A binder for this Cyanovirin-N family protein, from an unclassified Rutstroemia, faces a problem of mixed chemistry. The site is mostly β-strand, where greasy side chains lie among polar groups that give up water when covered. The binder here is a nanobody, and residues are numbered sequentially along each chain, not by an antibody scheme. All structures and binding effects come from computation, not measurement.

Target sequence: MSFHASAQDITLQSADRLHLLTANLRKMDGTYSISQLNLDTCIGNNDGNFEWGGENFSHSMPLGEVELVFEGDDHQPILHAFLKKMDGERKEARINLAERIGNEDGKFVFSRLVLFIFV

Starting nanobody: DVQLVESGGGLVHPGGSLRLSCAASGRTSSIISMGWFRQAPGKDREFVAAIMIALGITYYADSVQGRFTISRDNDKNSVYLQMNSLKPEDTAVYYCAAAIGSTVEDSEDDYDYWGRGTQVTVSS

This is the structural model for those sequences.
């Protein structure tokens, strides 16, 4: 399910206020397809923390204050930002994109947890 | 919400050209891919072309490769389909489609919004 083991050139691209996870994803036939995922469609902000299944996390931070870093021996793709808490202060937040973002035949997919996702 | 309105269809002789337009309105900043599909009478709707909005990368069905060109006008939130060397087999209703989550290519189930279609007829 996780995309990073079957992906090349993983980047975060910002264009016109979009925050696009970008990679060359391996297809079932062994060829690669460049794909992008709008992270604001599947990640939100819960009191200064990234939240899977929410939306519009980037609306809670200054423009351009998000970065993608790679950590550990297998280069886990970590999203890093400073998110606005309910009290107005900002908090450093981190989320491992490999947790819920997968590669389905060369296309990014968001994997919803069964217990939370009914729609 | 996103609304898509196609235009530019019509009647043309074989070998001729048409340019289709798809104007997007509403929450257009969320659109990440746009594409064209077509449906001839009695046939399933089939993929024609797609473009990844941010990167400008394009995809084409084999049957139109080299004859059709998809492009984007960022200033007007519109995409175009330039159709050259038209054949009677290109006769169909052409639909514009848009996706907002991830970039998509030729799978119609992956597109979130659809226009109402515009008729293209290629006949003598």
């Amino acid at each position: 399910m996780s995309f990073h083991a079957s992906a090349q050139d993983i980047t975060l691209q910002s264009a016109d206020r979009l925050h696009l996870l970008t990679a060359n994803l391996r297809k079932m036939d062994g060829t690669y397809s460049i794909s992008q995922l709008n992270l604001d469609t599947c990640i939100g902000n819960n009191d200064g923390n990234f939240e899977w299944g929410g939306e519009n996390f980037s609306h809670s931070m200054p423009l351009g204050e998000v970065e993608l870093v790679f950590e550990g021996d297998d280069h886990q793709p970590i999203l890093h930002a400073f998110l606005k808490k309910m009290d107005g202060e900002r908090k450093e937040a981190r989320i491992n994109l490999a947790e819920r973002i997968g590669n389905e035949d060369g296309k990014f997919v968001f994997s919803r947890l069964v217990l939370f996702i009914f729609v | 919400d996103v609304q898509l309105v196609e235009s530019g269809g019509g009647l043309v002789h074989p070998g001729g050209s048409l340019r289709l337009s798809c104007a997007a309105s509403g929450r257009t900043s969320s659109i990440i891919s746009m594409g064209w599909f077509r449906q001839a009478p009695g046939k399933d709707r089939e993929f024609v072309a797609a473009i990844m909005i941010a990167l400008g990368i394009t995809y084409y069905a084999d049957s139109v490769q080299g004859r059709f060109t998809i492009s984007r006008d960022n200033d007007k939130n519109s995409v175009y389909l330039q159709m050259n060397s038209l054949k009677p087999e290109d006769t169909a209703v052409y639909y514009c489609a848009a996706a907002i989550g991830s970039t998509v290519e030729d799978s119609e189930d992956d597109y979130d919004y659809w226009g109402r279609g515009t008729q293209v007829t290629v006949s003598s």

At the outset, binder Ile32 in CDR1 lies against target Gln36, Leu37 and Asn38. In CDR2, Met52 meets target Ile34 and Gln36, and Leu55 also touches Gln36. CDR3 residues 101 to 103 run alongside that same target strand. Each mutant is compared with the reference, the best design so far.

Problem: What does Ser102Ala do in CDR3?

Solution: Predicted affinity decreases sharply. The serine rests against target Leu37 and Phe108 and hydrogen-bonds to the Phe108 backbone, whereas the mutant cannot be placed reliably. The hydroxyl may help seat the loop.

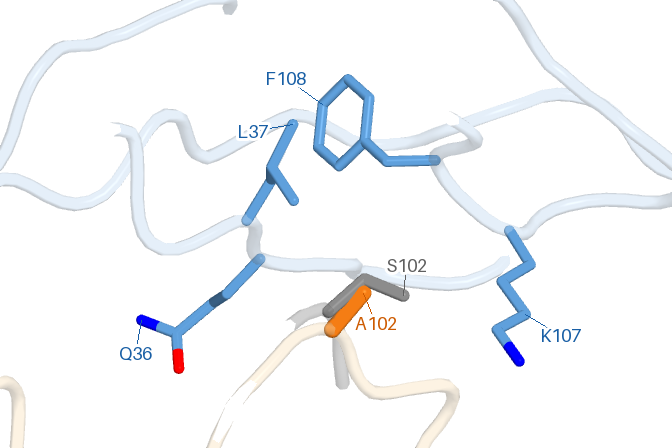
Ser102Ala near target Leu37 and Phe108, with the old side chain gray, the new one orange and target residues blue. Each close-up shows one of several predicted models, with close polar atoms joined by dashes; a bond that most other predictions lack is treated as absent in the text.

Problem: How does Ser30Thr/Gly101Thr/Val104Ser fare?

Solution: It is far superior by the score and becomes the reference. In CDR3, Thr101 keeps the backbone hydrogen bond to target Asn38 and adds contact with Thr41, plausibly covering surface that glycine leaves bare. Thr30 in CDR1 and Ser104 in CDR3 only graze the target. Binder Ser107 gains a hydrogen bond to target Lys107, while Ser102 loses Phe108, so that bond is evidently dispensable. No single replacement can be credited.

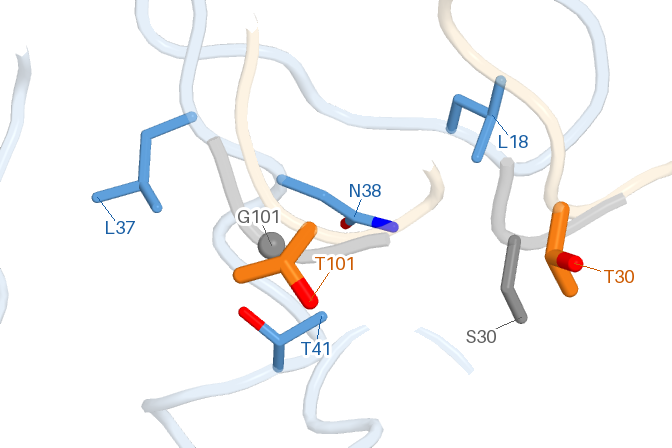
Gly101Thr and Ser30Thr with target Leu18, Asn38 and Thr41.

Problem: What follows from Gly56Lys/Thr103Ser/Ser107Thr?

Solution: Predicted affinity is about unchanged, and the reference stays. Position 56 in CDR2 makes no lasting contact either way. Ser103 keeps the backbone bond to target Gln36 but loses threonine's packing. Thr107 gives up the hydrogen bond to target Lys107, which binder Asp110 now touches, perhaps in compensation.

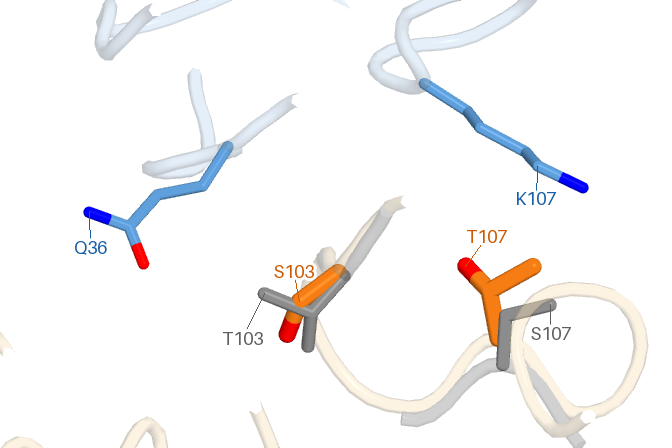
Thr103Ser and Ser107Thr with target Gln36 and Lys107.

Problem: What is the effect of Glu105Asp/Asp109Ser in CDR3?

Solution: The predicted effect is neutral, so neither is kept. The shorter Asp105 still forms a salt bridge with target Lys27, and its backbone bonds to target Ser33. Ser109 gains a hydrogen bond to target Lys107. Such polar contacts may merely replace bonds to water.

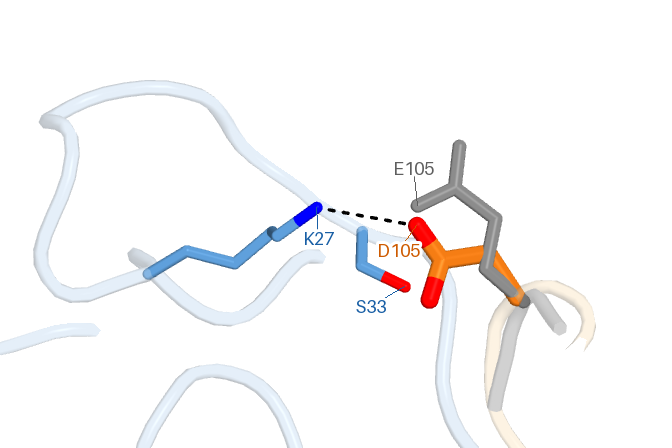
Glu105Asp with target Lys27 and Ser33.

Problem: Where does Ala54Val/Thr101Ile lead?

Solution: Predicted affinity increases, giving a new reference. In CDR2, Val54 settles against target Ala15 and Leu20, which alanine only skims. Ile101 retains threonine's contacts with target Asn38 and Thr41. Both add nonpolar bulk, probably burying more greasy surface, though their shares cannot be separated.

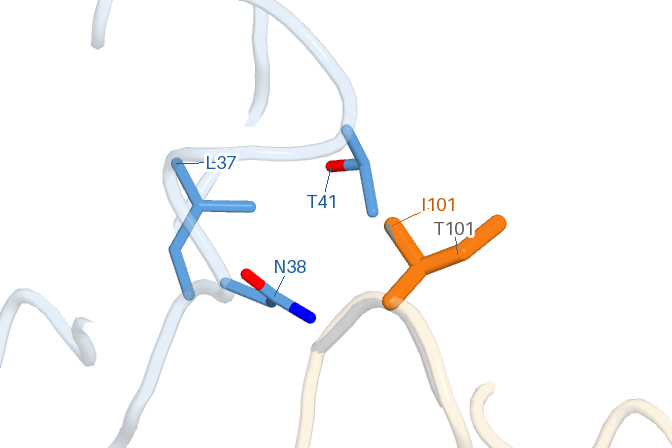
Thr101Ile with target Leu37, Asn38 and Thr41.

Problem: How does Met52Arg/Tyr59Arg in CDR2 compare?

Solution: By the score it is far inferior, and is dropped. Both original side chains lie against target Ile34. Arg52 instead bonds to that residue's backbone, and Arg59 loses steady contact. Binder Val54, Thr103 and Glu105 also shed contacts. Charged groups seem a poor cover for this hydrophobic side chain.

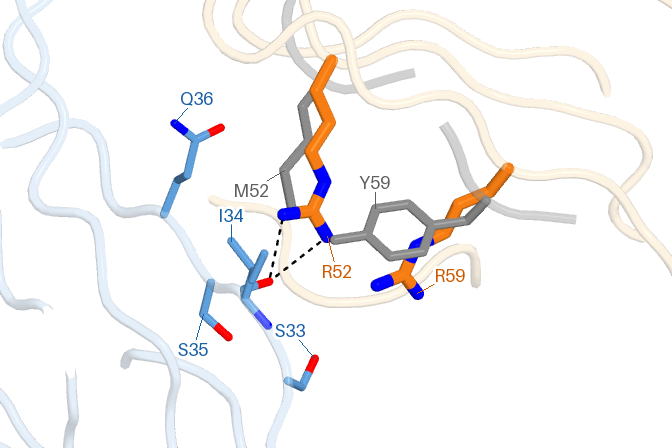
Met52Arg and Tyr59Arg beside target Ile34, Ser35 and Gln36.

Problem: What comes of Ser104Gln?

Solution: The score hardly moves, and serine stays. Glutamine reaches further, hydrogen-bonding to target Ser33 and the backbones of target Asp105 and Gly106, while binder Ile32 and Ser33 gain bonds to target Gln36. However, binder Thr103 loses its packing, Glu105 its salt bridge and Ser107 its hydrogen bond. Gains and losses appear to cancel.

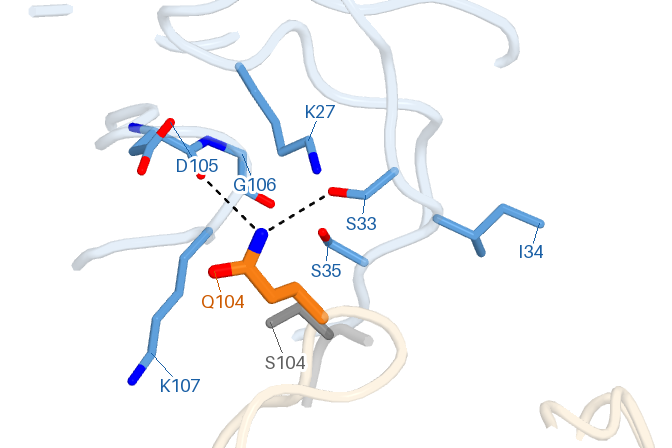
Ser104Gln with target Ser33, Asp105, Gly106 and Lys107.

Problem: What happens with Ser33Ala/Ile101Asn?

Solution: The predicted effect is negative, and the reference stands. Binder position 33 in CDR1 stays out of steady contact, and Asn101 meets target Asn38 and Thr41 just as isoleucine does. The contacts alone do not explain the decline.

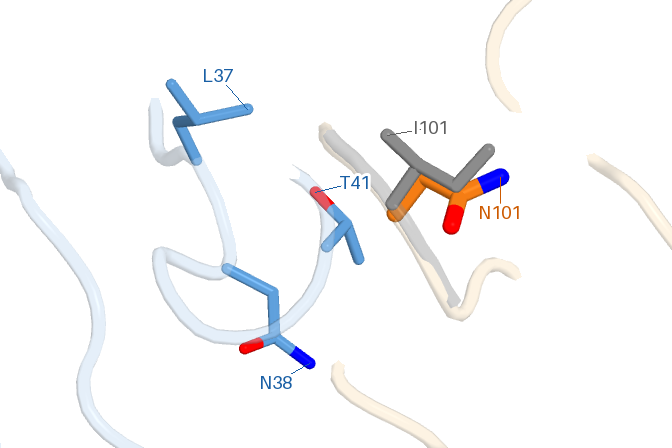
Ile101Asn with target Leu37, Asn38 and Thr41.

Problem: And with Ile101Asn/Glu105Asp?

Solution: Predicted affinity decreases, so this pair is also set aside. Asn101 again preserves its contacts, while Asp105 trades the salt bridge with target Lys27 for a hydrogen bond to target Ser33. Since Glu105Asp was tolerated in an earlier pair, the shared asparagine is the likelier cause, perhaps because its amide is costly to bury.

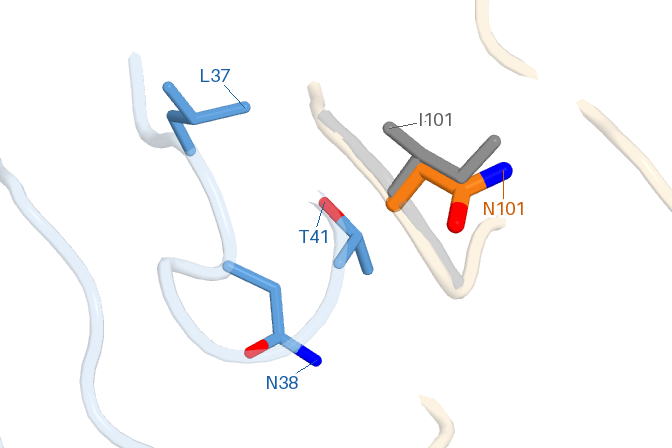
Ile101Asn beside target Asn38 and Thr41.

Problem: How does Ile32Lys/Thr103Asp/Ser104Gln perform?

Solution: The predicted effect is strongly negative, and the mutant is discarded. In the reference, Ile32 now nestles against target Leu18 and Leu20, and Thr103 against Gln36. The mutant has no trustworthy binding position. Gln104 alone is neutral, so suspicion falls on the charges introduced at these close contacts.

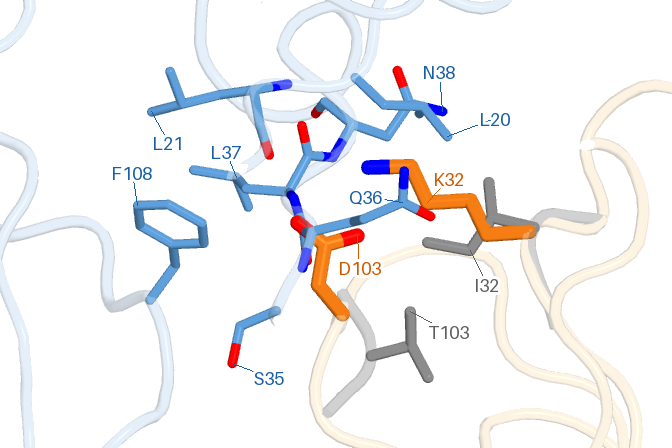
Ile32Lys and Thr103Asp, overlaid on the reference pose, near target Leu20, Gln36 and Leu37.

Problem: What does Ile57Leu do in CDR2?

Solution: It is level with the reference by the score and is not adopted. Leucine sits more fully against target Ile34 than isoleucine does, but either hydrophobic shape seems to serve.

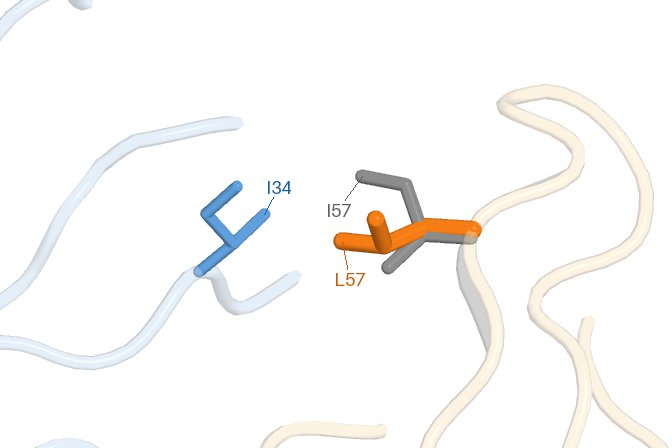
Ile57Leu beside target Ile34.

Problem: What is the result of Ser104Ala?

Solution: Predicted affinity increases, and this mutant becomes the reference. Serine brushes target residues 33 to 35, Gly106 and Lys107; alanine has no persistent contact. Neighbouring binder Thr103 gains a hydrogen bond to the target Gln36 backbone, although Glu105 loses target Lys27 and Ser33, and Leu55 loses Gln13. The benefit may be indirect, through better seating of CDR3.

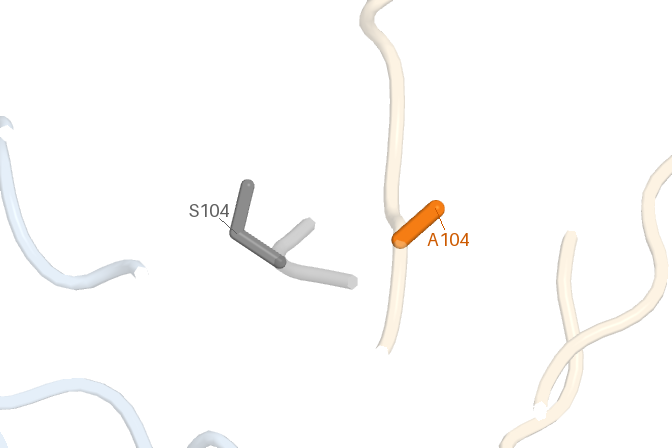
Ser104Ala, with the old binder overlaid on the new pose and no target residue near enough to draw.

Problem: How does Ser29Arg/Thr103Asn turn out?

Solution: Predicted affinity falls steeply, and neither is retained. In CDR1, Ser29 just reaches target Leu18, whereas Arg29 presses against target Arg17, a likely repulsion. Asn103 keeps the hydrogen bonds to target Gln36 but shifts its packing to Ser35. Either could be responsible, and a new salt bridge from binder Asp110 to target Lys107 does not rescue the mutant.

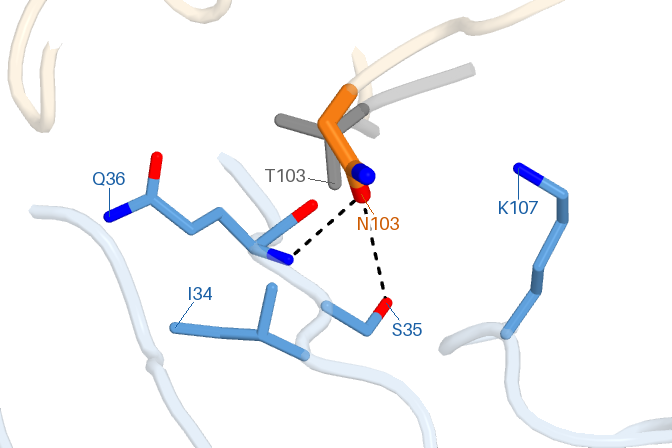
Thr103Asn with target Ser35 and Gln36.

Problem: What about Ile101Pro/Asp110Glu in CDR3?

Solution: This mutant is far inferior by the score and is rejected. Its placement is too uncertain to read contacts from. Proline lacks an amide hydrogen and constrains the backbone, so it may disrupt the pairing of position 101 with target Asn38. Lengthening Asp110, which touches target Lys107, could also contribute.

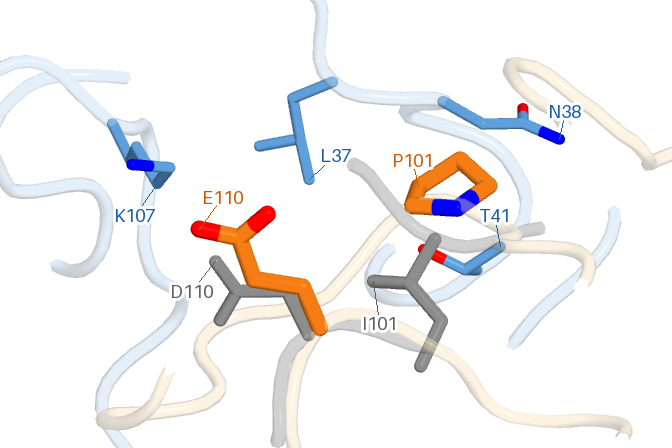
Ile101Pro and Asp110Glu, overlaid on the reference pose, with target Asn38, Thr41 and Lys107.

Problem: What does Met52Tyr/Thr103Tyr bring?

Solution: A large decrease in predicted affinity leaves the reference in place. Tyr52 keeps contact with target Ile34, bonds to its backbone and reaches Gln36, but binder Leu55 loses Ile34. Tyr103 retains only the backbone pairing with Gln36, without threonine's extra hydrogen bond or packing. The rings may be too bulky here, despite new contacts nearby.

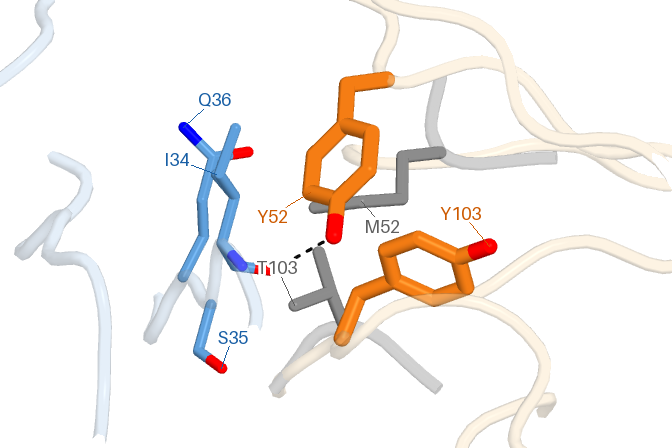
Thr103Tyr and Met52Tyr with target Ile34, Ser35 and Gln36.

Problem: How does Ile32Gly/Val54Gln behave?

Solution: Its predicted effect is heavily negative, so it goes no further. Ile32 and Val54 together cover target Ala15, Leu18 and Leu20, and the mutant finds no dependable pose. Removing one side chain and making the other polar probably leaves this patch without a suitable partner.

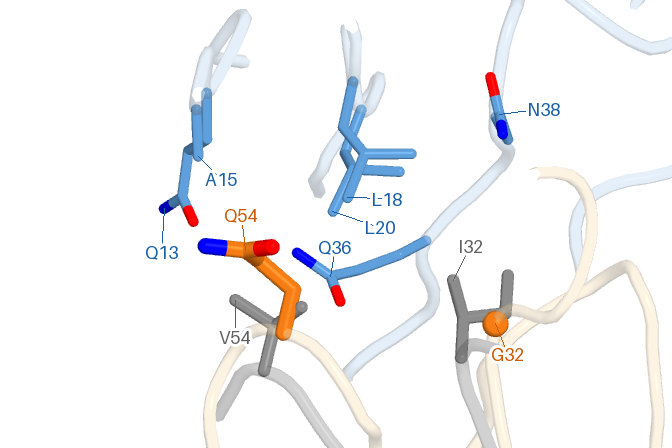
Val54Gln and Ile32Gly near target Ala15, Leu18 and Leu20.

Problem: What changes with Leu55Thr/Ser102Met?

Solution: Predicted affinity decreases, and the reference is kept. Leu55 lies against target Ile34 and Gln36, whereas Thr55 only skims Gln13 and Gln36. Met102, though larger than serine, makes looser contact with target Leu37. Binder Met52 also loses Ile34. Poorer packing seems to outweigh a salt bridge gained between binder Asp110 and target Lys107.

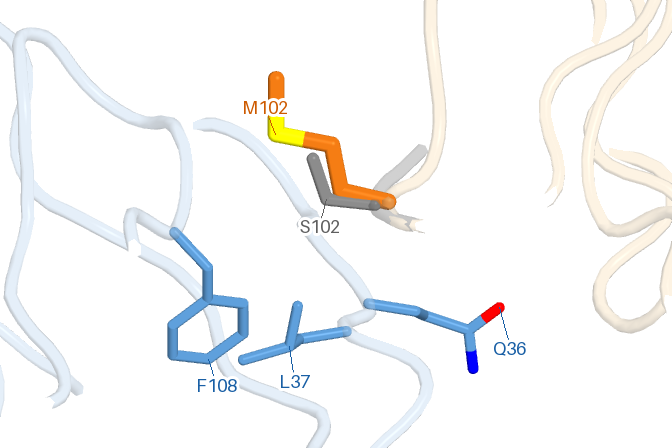
Ser102Met with target Gln36, Leu37 and Phe108.

The best design overall carries Ser30Thr/Ala54Val/Gly101Ile/Val104Ala. It is far superior to the start by the score, and its interface is predicted with confidence.

Final nanobody: DVQLVESGGGLVHPGGSLRLSCAASGRTSTIISMGWFRQAPGKDREFVAAIMIVLGITYYADSVQGRFTISRDNDKNSVYLQMNSLKPEDTAVYYCAAAIISTAEDSEDDYDYWGRGTQVTVSS

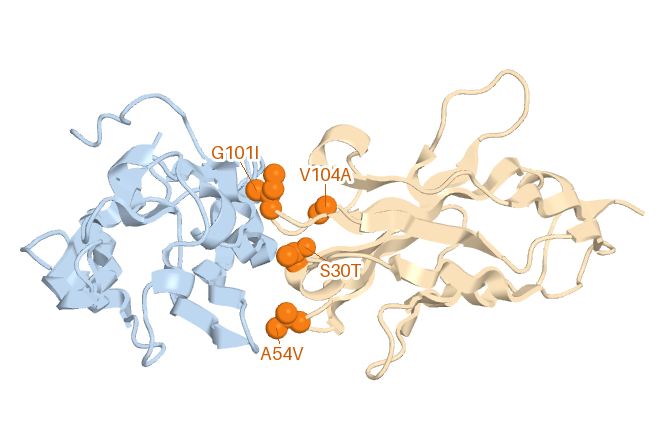
The final complex, target pale blue and binder pale orange, with side chains that differ from the start as orange spheres.

The predictions favor a CDR3 that pairs with the target's strand, backbone to backbone, from binder 101 to Asn38 and from binder 103 to Gln36. They favor isoleucine at 101 against target Thr41, serine at 102 against Leu37, a compact threonine or possibly serine at 103, and alanine at 104. Alongside, they favor aliphatic side chains: binder Ile32 and Val54 over target Ala15, Leu18 and Leu20, and binder Met52, Leu55 and Ile57 or Leu57 around target Ile34. Extra polar contacts toward target Lys27 and Lys107 bring no clear predicted gain.

Alanine at binder 102 is disfavored on its own. Mutants with several replacements suggest also avoiding charges at 32, 52, 59 and 103, glycine at 32, polar residues at 54 and 55, aromatic rings at 52 and 103, proline or asparagine at 101, and a positive charge facing target Arg17.